Student: Which surface of the target does the nanobody cover?

Tutor: A mostly helical patch on a MarR family transcriptional regulator, where nonpolar side chains lie among glutamates and glutamines. The structures and outcomes here all come from prediction, with no binding measured.

Student: The target sequence is MNSFKDDIAYALIQLIKEHRRQADEALKQLGLHAAQEFVLFLLWEEDGLSQSQLAARLKLELPTITKSVQRMERIGLVRRHVDEKDTRISRVYLTEAGRELYEPAMQVWKNLDARICLNMTELEQALFRRLLQQGLANLS

The starting nanobody, numbered sequentially along its chain, is QVQLQESGGGLVQAGGSLRLSCAASGSDEIPSLMGWYRQAPGKQREFVAISLGSGLLYAGSVKGRFTISRDNAKNTVYLQMNSLEPEDTAVYYCNVFVGKAFYWGQGTQVTVSA

Co-folded model of the target and the binder:
């Protein structure tokens, strides 16, 4: 049986699509929409990133990041400030609400990771992670 | 484990008010997130309001009409719903995050008649 559906790439694409769909569904309970959890996670690690820096790190187009940041600002998770040294730069900061939402959002992510790993031993999980990292390195 | 009990739903005329409450039991910790969702027949469950430690979040459709509040001594979250519209008709669910887990209530029906 030599369907394209036997390819590793097909399996990977299906897993990614399903993971994204389930993450979006779960994160709606936190007022978050597609990919906004990554903005939250990056700002938790390094507050005050510019919208251009967020776009670069997430490998997304700047208009996409701008829409996400605007929505997050409207519901009170972030605020934007013009950079003091260069008024062309818009920097994004977590509000207290944004900081408080981090742990619940991370737990959604961890729960999905655990569900992916159901019926895998710890060794299988470690191998899975290593093989995914190797595949990414081969294509980078 | 953590159990949630919603109350305060019912039938009300448009323009009226209701106050929902949700008591969380079975944990000594104060939930870091307590919130409300709703699901109308044939529609997806949607976010209504969330109370965090200091932050409050509201869906755009309810902002200005609904107020979330909590009483940490009772581990209870409230939703004051004012200026109710028929479009607010739904089952309202309580949701909390405590002990690194999310918990859901069984829901309470709110029906707003024209």
């Amino acid at each position: 049986m030599n369907s394209f559906k036997d390819d590793i790439a097909y399996a990977l694409i299906q897993l990614i699509k399903e993971h994204r769909r389930q993450a979006d569904e779960a994160l709606k309970q936190l007022g978050l929409h597609a990919a906004q959890e990554f903005v939250l996670f990056l700002l938790w690690e390094e507050d005050g990133l510019s919208q251009s820096q967020l776009a670069a790190r997430l490998k997304l187009e700047l208009p996409t990041i701008t829409k996400s940041v605007q929505r997050m600002e409207r519901i009170g998770l972030v605020r934007r400030h013009v950079d003091e040294k260069d008024t062309r730069i818009s920097r994004v900061y977590l509000t207290e609400a944004g900081r408080e939402l981090y742990e619940p959002a991370m737990q959604v992510w961890k729960n999905l990771d655990a569900r992916i790993c159901l019926n895998m031993t710890e060794l299988e999980q470690a191998l899975f992670r290593r093989l995914l990292q190797q595949g990414l390195a081969n294509l980078s | 484990q953590v159990q949630l009990q919603e109350s305060g739903g019912g039938l009300v005329q448009a323009g009226g008010s209701l106050r929902l409450s949700c008591a969380a039991s079975g944990s000594d910790e104060i939930p870091s997130l307590m919130g409300w969702y709703r699901q109308a027949p044939g529609k997806q469950r949607e976010f209504v309001a969330i109370s965090l430690g200091s932050g409050l979040l509201y869906a755009g459709s309810v902002k200005g009409r609904f107020t979330i509040s909590r009483d940490n001594a009772k581990n209870t979250v409230y939703l004051q719903m004012n200026s109710l519209e028929p479009e607010d008709t739904a089952v309202y669910y309580c949701n909390v995050f405590v002990g690194k887990a999310f918990y859901w209530g069984q829901g309470t029906q709110v029906t707003v008649s024209a």

What does methionine in place of the nanobody's Lys100, in CDR3, do?

Tutor: That mutant is predicted to bind worse. Both side chains only graze the target's Glu103 and Gln107, so the contacts don't explain the loss. Lys100 stays.

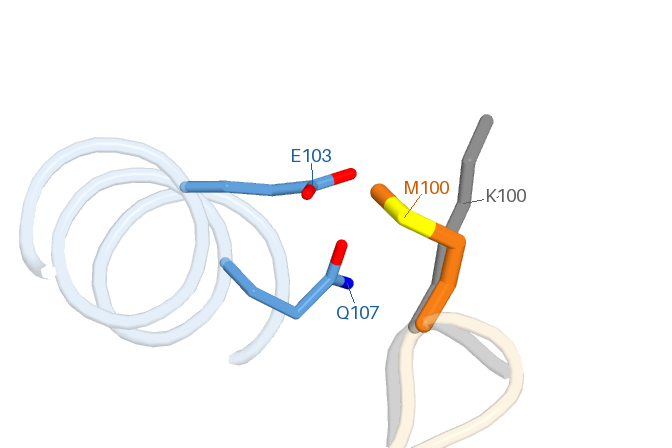
Methionine in place of Lys100 near Glu103 and Gln107, with the old side chain gray, the new one orange and target residues blue. Each close-up shows one of several predicted models, with close polar atoms joined by dashes; some don't hold up in repeat predictions, and the text doesn't count them.

Student: And tyrosine in place of Asn95, also in CDR3?

Tutor: It is predicted to bind better, and becomes the parent sequence. Asparagine has no lasting contact, whereas tyrosine lies against the target's Gln29 and hydrogen-bonds to its backbone. The nanobody's Tyr37 gives up its bond to that backbone, while its Trp104 gains one to Gln29. The longer, aromatic side chain probably bridges a gap that asparagine cannot.

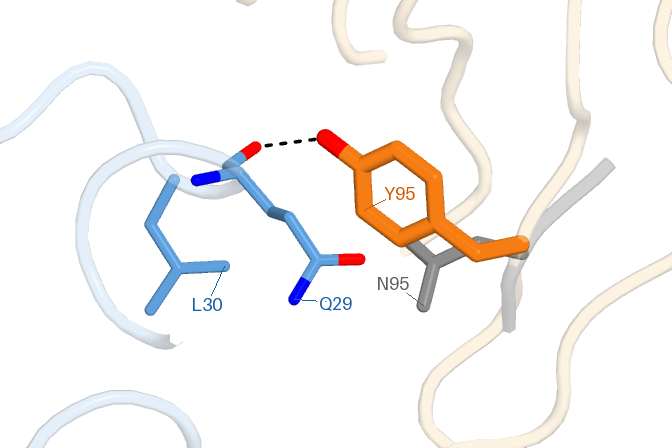
Tyrosine in place of Asn95, beside the target's Gln29 and Leu30.

Student: What about asparagine in place of Ile50 and lysine in place of Leu52, in CDR2, with isoleucine in place of Phe102 in CDR3?

Tutor: This mutant is predicted to bind far worse, and has no reliable placement on the target. In the parent sequence, Ile50 meets the target's Leu30, Leu52 meets Ala97 and Glu100, and Phe102 covers Leu30, Pro104 and Val108. Making that nonpolar face more polar and shrinking its ring plausibly undoes the fit, though no single change can be blamed.

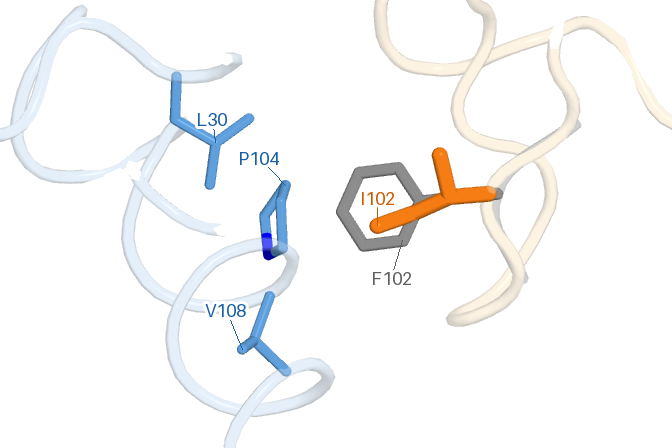
Isoleucine in place of Phe102, laid onto the parent sequence's pose by the target's Leu30, Pro104 and Val108.

Student: Arginine in place of Gly53 and isoleucine in place of Leu57, both in CDR2?

Tutor: The pair is predicted to bind better, and both carry forward. Arg53 keeps glycine's backbone hydrogen bond to the target's Glu100, and residue 57 shifts from the target's Leu77 to Ile75. The nanobody's Leu52 now reaches Leu101 and its Ser54 bonds to the backbone of Ala97, though some contacts elsewhere lapse. The loop may sit more snugly, but the credit can't be divided.

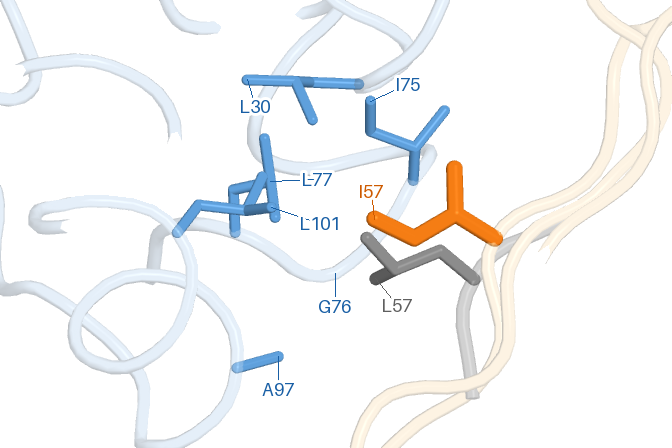
Isoleucine in place of Leu57, with target residues including Ile75, Leu77 and Ala97.

Student: Leucine in place of Ile50?

Tutor: Predicted binding is about the same, so isoleucine stays. Either one rests against the target's Leu30, which suggests that this spot accepts both nonpolar shapes.

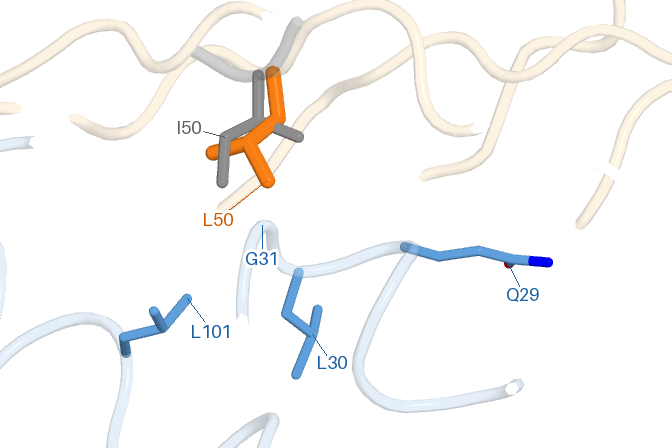
Leucine in place of Ile50, near the target's Gln29, Leu30 and Leu101.

Student: Take phenylalanine in place of Glu29 in CDR1, lysine in place of Leu56 in CDR2, and asparagine in place of Tyr95.

Tutor: Together they are predicted to bind worse. The nanobody's residue 29 stays off the target, and its residue 56 only brushes Ile75 in either form. Asn95 loses tyrosine's hold on the target's Gln29, the likeliest cause, even though the nanobody's Tyr37 recovers its bond there.

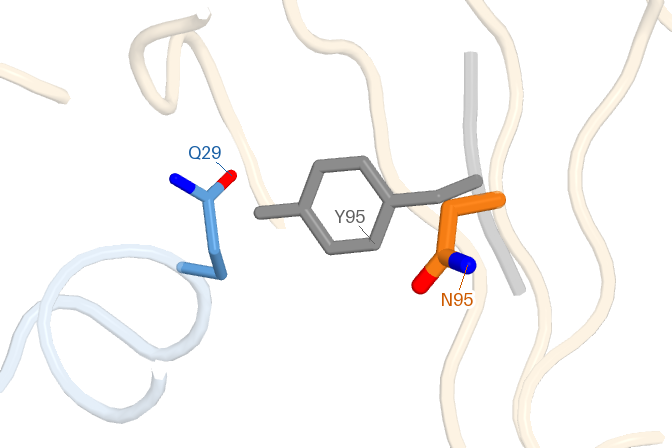
Asparagine in place of Tyr95, beside the target's Gln29.

Student: Suppose we have isoleucine in place of Leu52, lysine in place of Leu56 and isoleucine in place of Tyr95.

Tutor: That combination is predicted to bind worse. Ile95 still touches the target's Gln29 but has no hydroxyl to bond to its backbone. Ile52 keeps the target's Ala97 and Glu100 but misses Leu101, Lys56 has no lasting contact, and the nanobody's Ile50 leaves Leu30. Several of these losses could contribute.

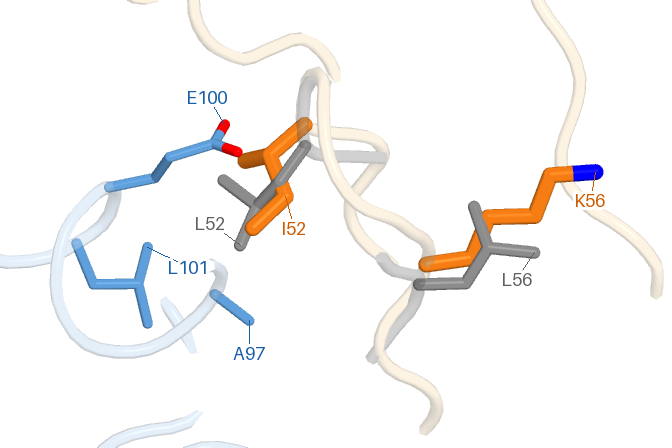
Isoleucine in place of Leu52 and lysine in place of Leu56, with the target's Ala97, Glu100 and Leu101.

Student: Threonine in place of Asp28, in CDR1?

Tutor: The mutant is predicted to bind about as well as the parent sequence. Neither side chain engages the target, and aspartate is kept.

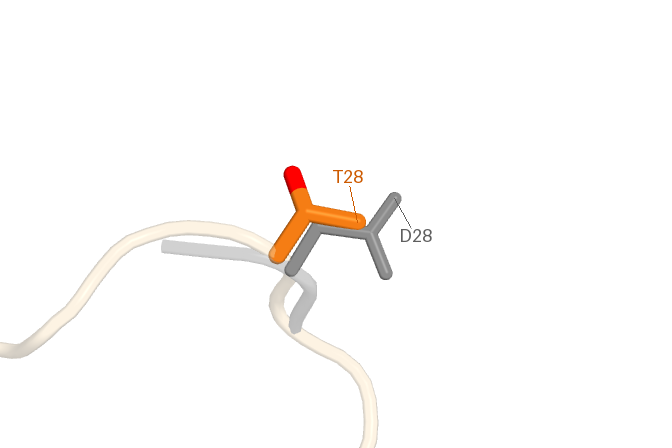
Threonine in place of Asp28, with no target residue close enough to draw.

Student: How about isoleucine in place of Leu56, leucine in place of Ile57 and asparagine in place of Tyr95?

Tutor: It is predicted to bind worse. Ile56 has no lasting contact, and Leu57 trades the target's Ile75 for Gly76, Leu77 and Ala97. Asn95 only skims the target's Gln29, and the nanobody's Phe47 loses contact with it. The wider reach of Leu57 apparently doesn't offset losing the tyrosine, though the changes aren't separated.

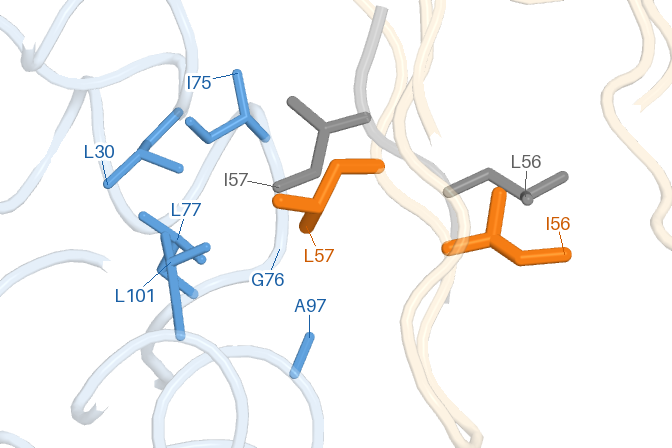
Leucine in place of Ile57 and isoleucine in place of Leu56, with target residues including Ile75, Gly76, Leu77 and Ala97.

Student: Leucine in place of Ile50, with serine in place of Gly55 in CDR2?

Tutor: Predicted binding is essentially unchanged, so neither is kept. Leu50 still meets the target's Leu30. Unlike glycine, Ser55 nestles against the target's Ala97, bonds to its backbone, and bonds to Glu100 through both backbone and side chain. But the nanobody's Arg53 loses its bond to Glu100 and its Leu52 leaves Leu101, so gains and losses may cancel.

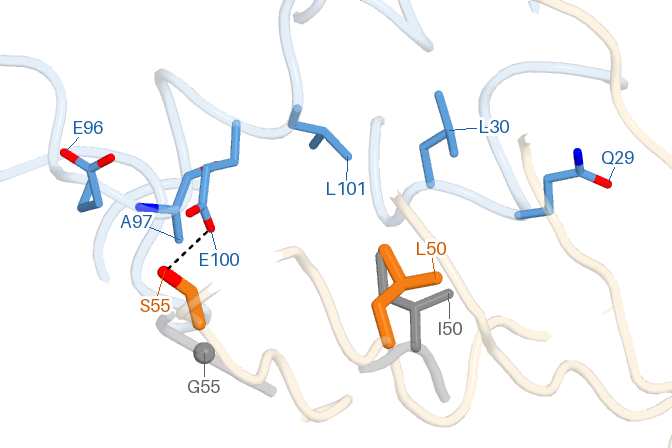
Leucine in place of Ile50 and serine in place of Gly55, with target residues including Leu30, Ala97 and Glu100.

Student: Isoleucine in place of Asp28 and lysine in place of Ser32, in CDR1, plus asparagine in place of Tyr95?

Tutor: This one is predicted to bind worse. Ile28 stays clear of the target. Ser32 only grazes the target's Glu100, whereas Lys32 forms a salt bridge with Glu103, but Asn95 lets go of Gln29. Surface salt bridges often add little because water competes for both charges, and this one seems not to repay the lost tyrosine.

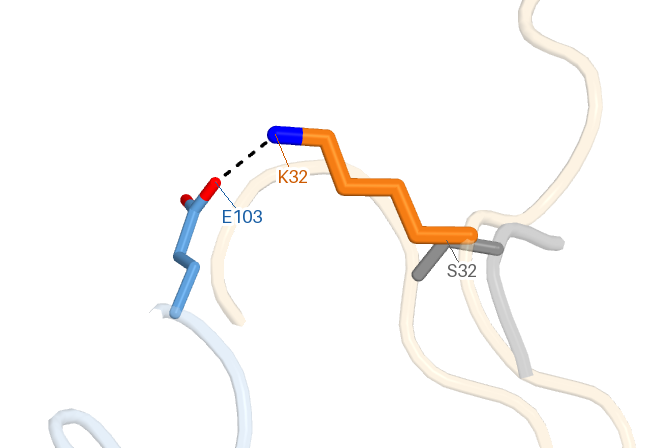
Lysine in place of Ser32, beside the target's Glu103.

Student: What does arginine in place of Leu52 do?

Tutor: It is predicted to bind far worse. Leucine fits against the target's Ala97, Glu100 and Leu101, while arginine only skims them and Leu77. The nanobody's Ile57 also leaves Ile75, and its Ser54 loses the bond to Ala97. Despite the nearby glutamate, this spot seems to need nonpolar packing, which also fits the earlier mutant carrying Lys52.

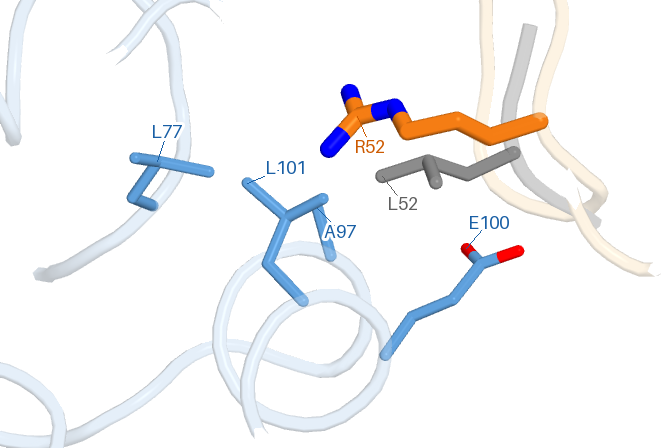
Arginine in place of Leu52, among the target's Leu77, Ala97, Glu100 and Leu101.

Student: Glutamine in place of Lys100?

Tutor: The prediction is for much the same binding, and lysine stays. Here lysine rests against the target's Glu103, while glutamine just brushes Glu103 and Gln107. The charge therefore looks dispensable. Since methionine fared worse in the starting design, this edge position may simply prefer a polar residue.

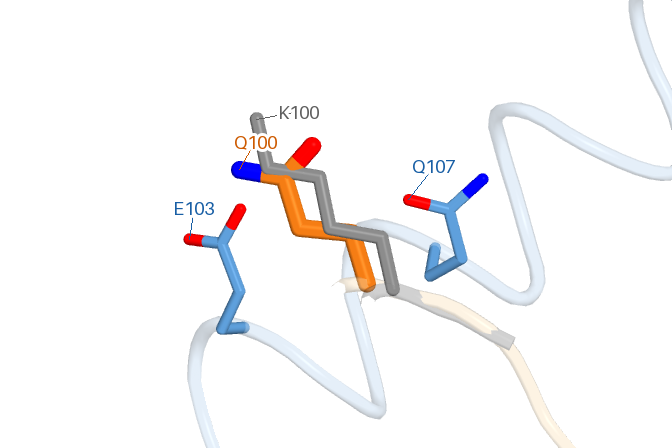
Glutamine in place of Lys100, near the target's Glu103 and Gln107.

Student: And phenylalanine in place of Leu52, serine in place of Gly55 and threonine in place of Leu56?

Tutor: This mutant is predicted to bind better, and becomes the parent sequence. Phe52 covers the target's Ala97, Glu100 and Leu101, as leucine did. Ser55 touches Ala97 and hydrogen-bonds to Glu100, while Thr56 stays off the target. The nanobody's Gln44 and Trp104 gain bonds to the target's Lys28 and Gln29, respectively, though its Ser54 loses the one to Ala97. A broader ring and a hydroxyl facing a carboxylate may work together, but neither is tested alone.

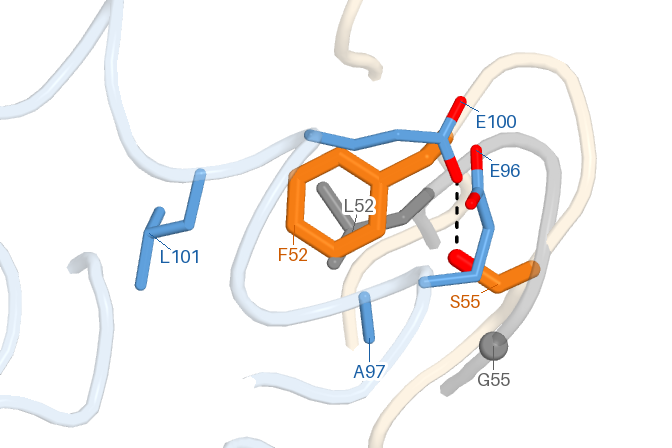
Phenylalanine in place of Leu52 and serine in place of Gly55, with the target's Glu96, Ala97, Glu100 and Leu101.

Student: What about asparagine in place of Tyr95 by itself?

Tutor: It is predicted to bind worse. Tyrosine's packing and hydrogen bond give way to a glancing touch on the target's Gln29, and the nanobody's Trp104 loses its bond there too. This isolates the tyrosine's value and supports our reading of the combined mutants.

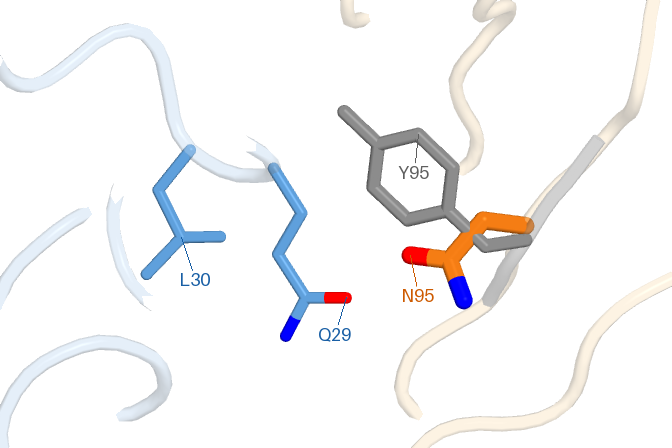
Asparagine in place of Tyr95, near the target's Gln29 and Leu30.

Student: Leucine in place of Phe52, arginine in place of Ser54 and glycine in place of Ser55?

Tutor: That set is predicted to bind worse. Leu52 falls short of the target's Leu101. Arg54 leans on the target's Glu96 and keeps the backbone bond to Glu100, but loses serine's side-chain bonds to both, and Gly55 hardly reaches Glu100. Small hydroxyls may suit these carboxylates better than a long positive side chain, although the changes came together.

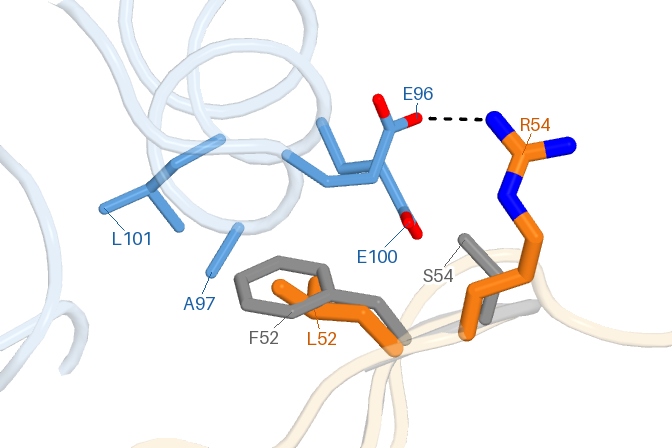
Leucine in place of Phe52 and arginine in place of Ser54, with the target's Glu96, Ala97, Glu100 and Leu101.

Student: Alanine in place of Arg53?

Tutor: The mutant is predicted to bind worse, so arginine stays. Both make the same backbone hydrogen bond to the target's Glu100, so the contacts leave the difference unexplained. Longer-range attraction to this acidic surface is one possibility.

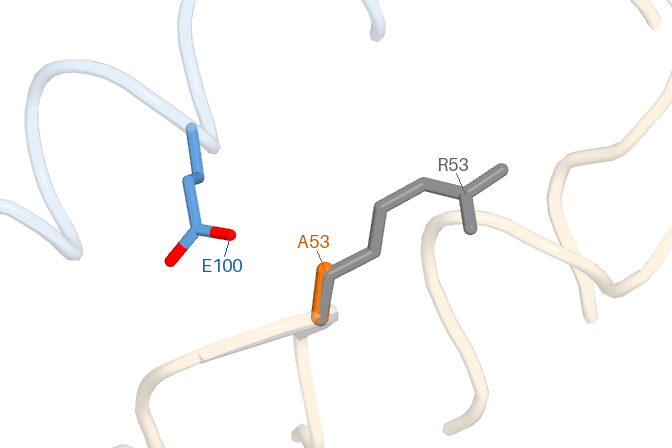
Alanine in place of Arg53, beside the target's Glu100.

Student: Which design comes out best overall?

Tutor: The one that gains Phe52, Arg53, Ser55, Thr56, Ile57 and Tyr95. It is predicted to bind far better than the start, with a confidently modelled interface. Its sequence is QVQLQESGGGLVQAGGSLRLSCAASGSDEIPSLMGWYRQAPGKQREFVAISFRSSTIYAGSVKGRFTISRDNAKNTVYLQMNSLEPEDTAVYYCYVFVGKAFYWGQGTQVTVSA

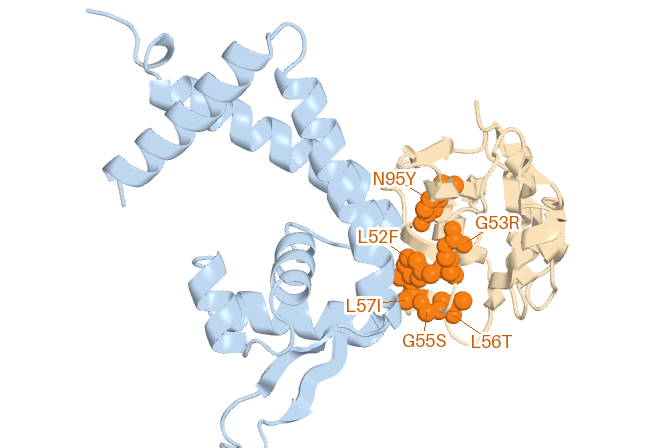
The final complex, with the target pale blue, the nanobody pale orange and side chains that differ from the start as orange spheres.

Student: So what does this target want from a binder?

Tutor: The predictions favor tyrosine at nanobody position 95, packing and hydrogen-bonding at the target's Gln29. They favor nonpolar side chains at 50 and 52: isoleucine or leucine against the target's Leu30, and phenylalanine or leucine against Ala97 and Leu101. The best design also keeps Phe97 and Phe102 around the target's Pro104, though neither is tested alone, and has Ile57 against Leu77.

For the target's Glu96 and Glu100, they favor a CDR2 loop offering backbone and hydroxyl hydrogen bonds, with serines at 54 and 55 and arginine over alanine at 53. They argue against a positive charge at 52, asparagine at 95 and methionine at 100, and against giving up a well-fitted contact for a salt bridge at the edge.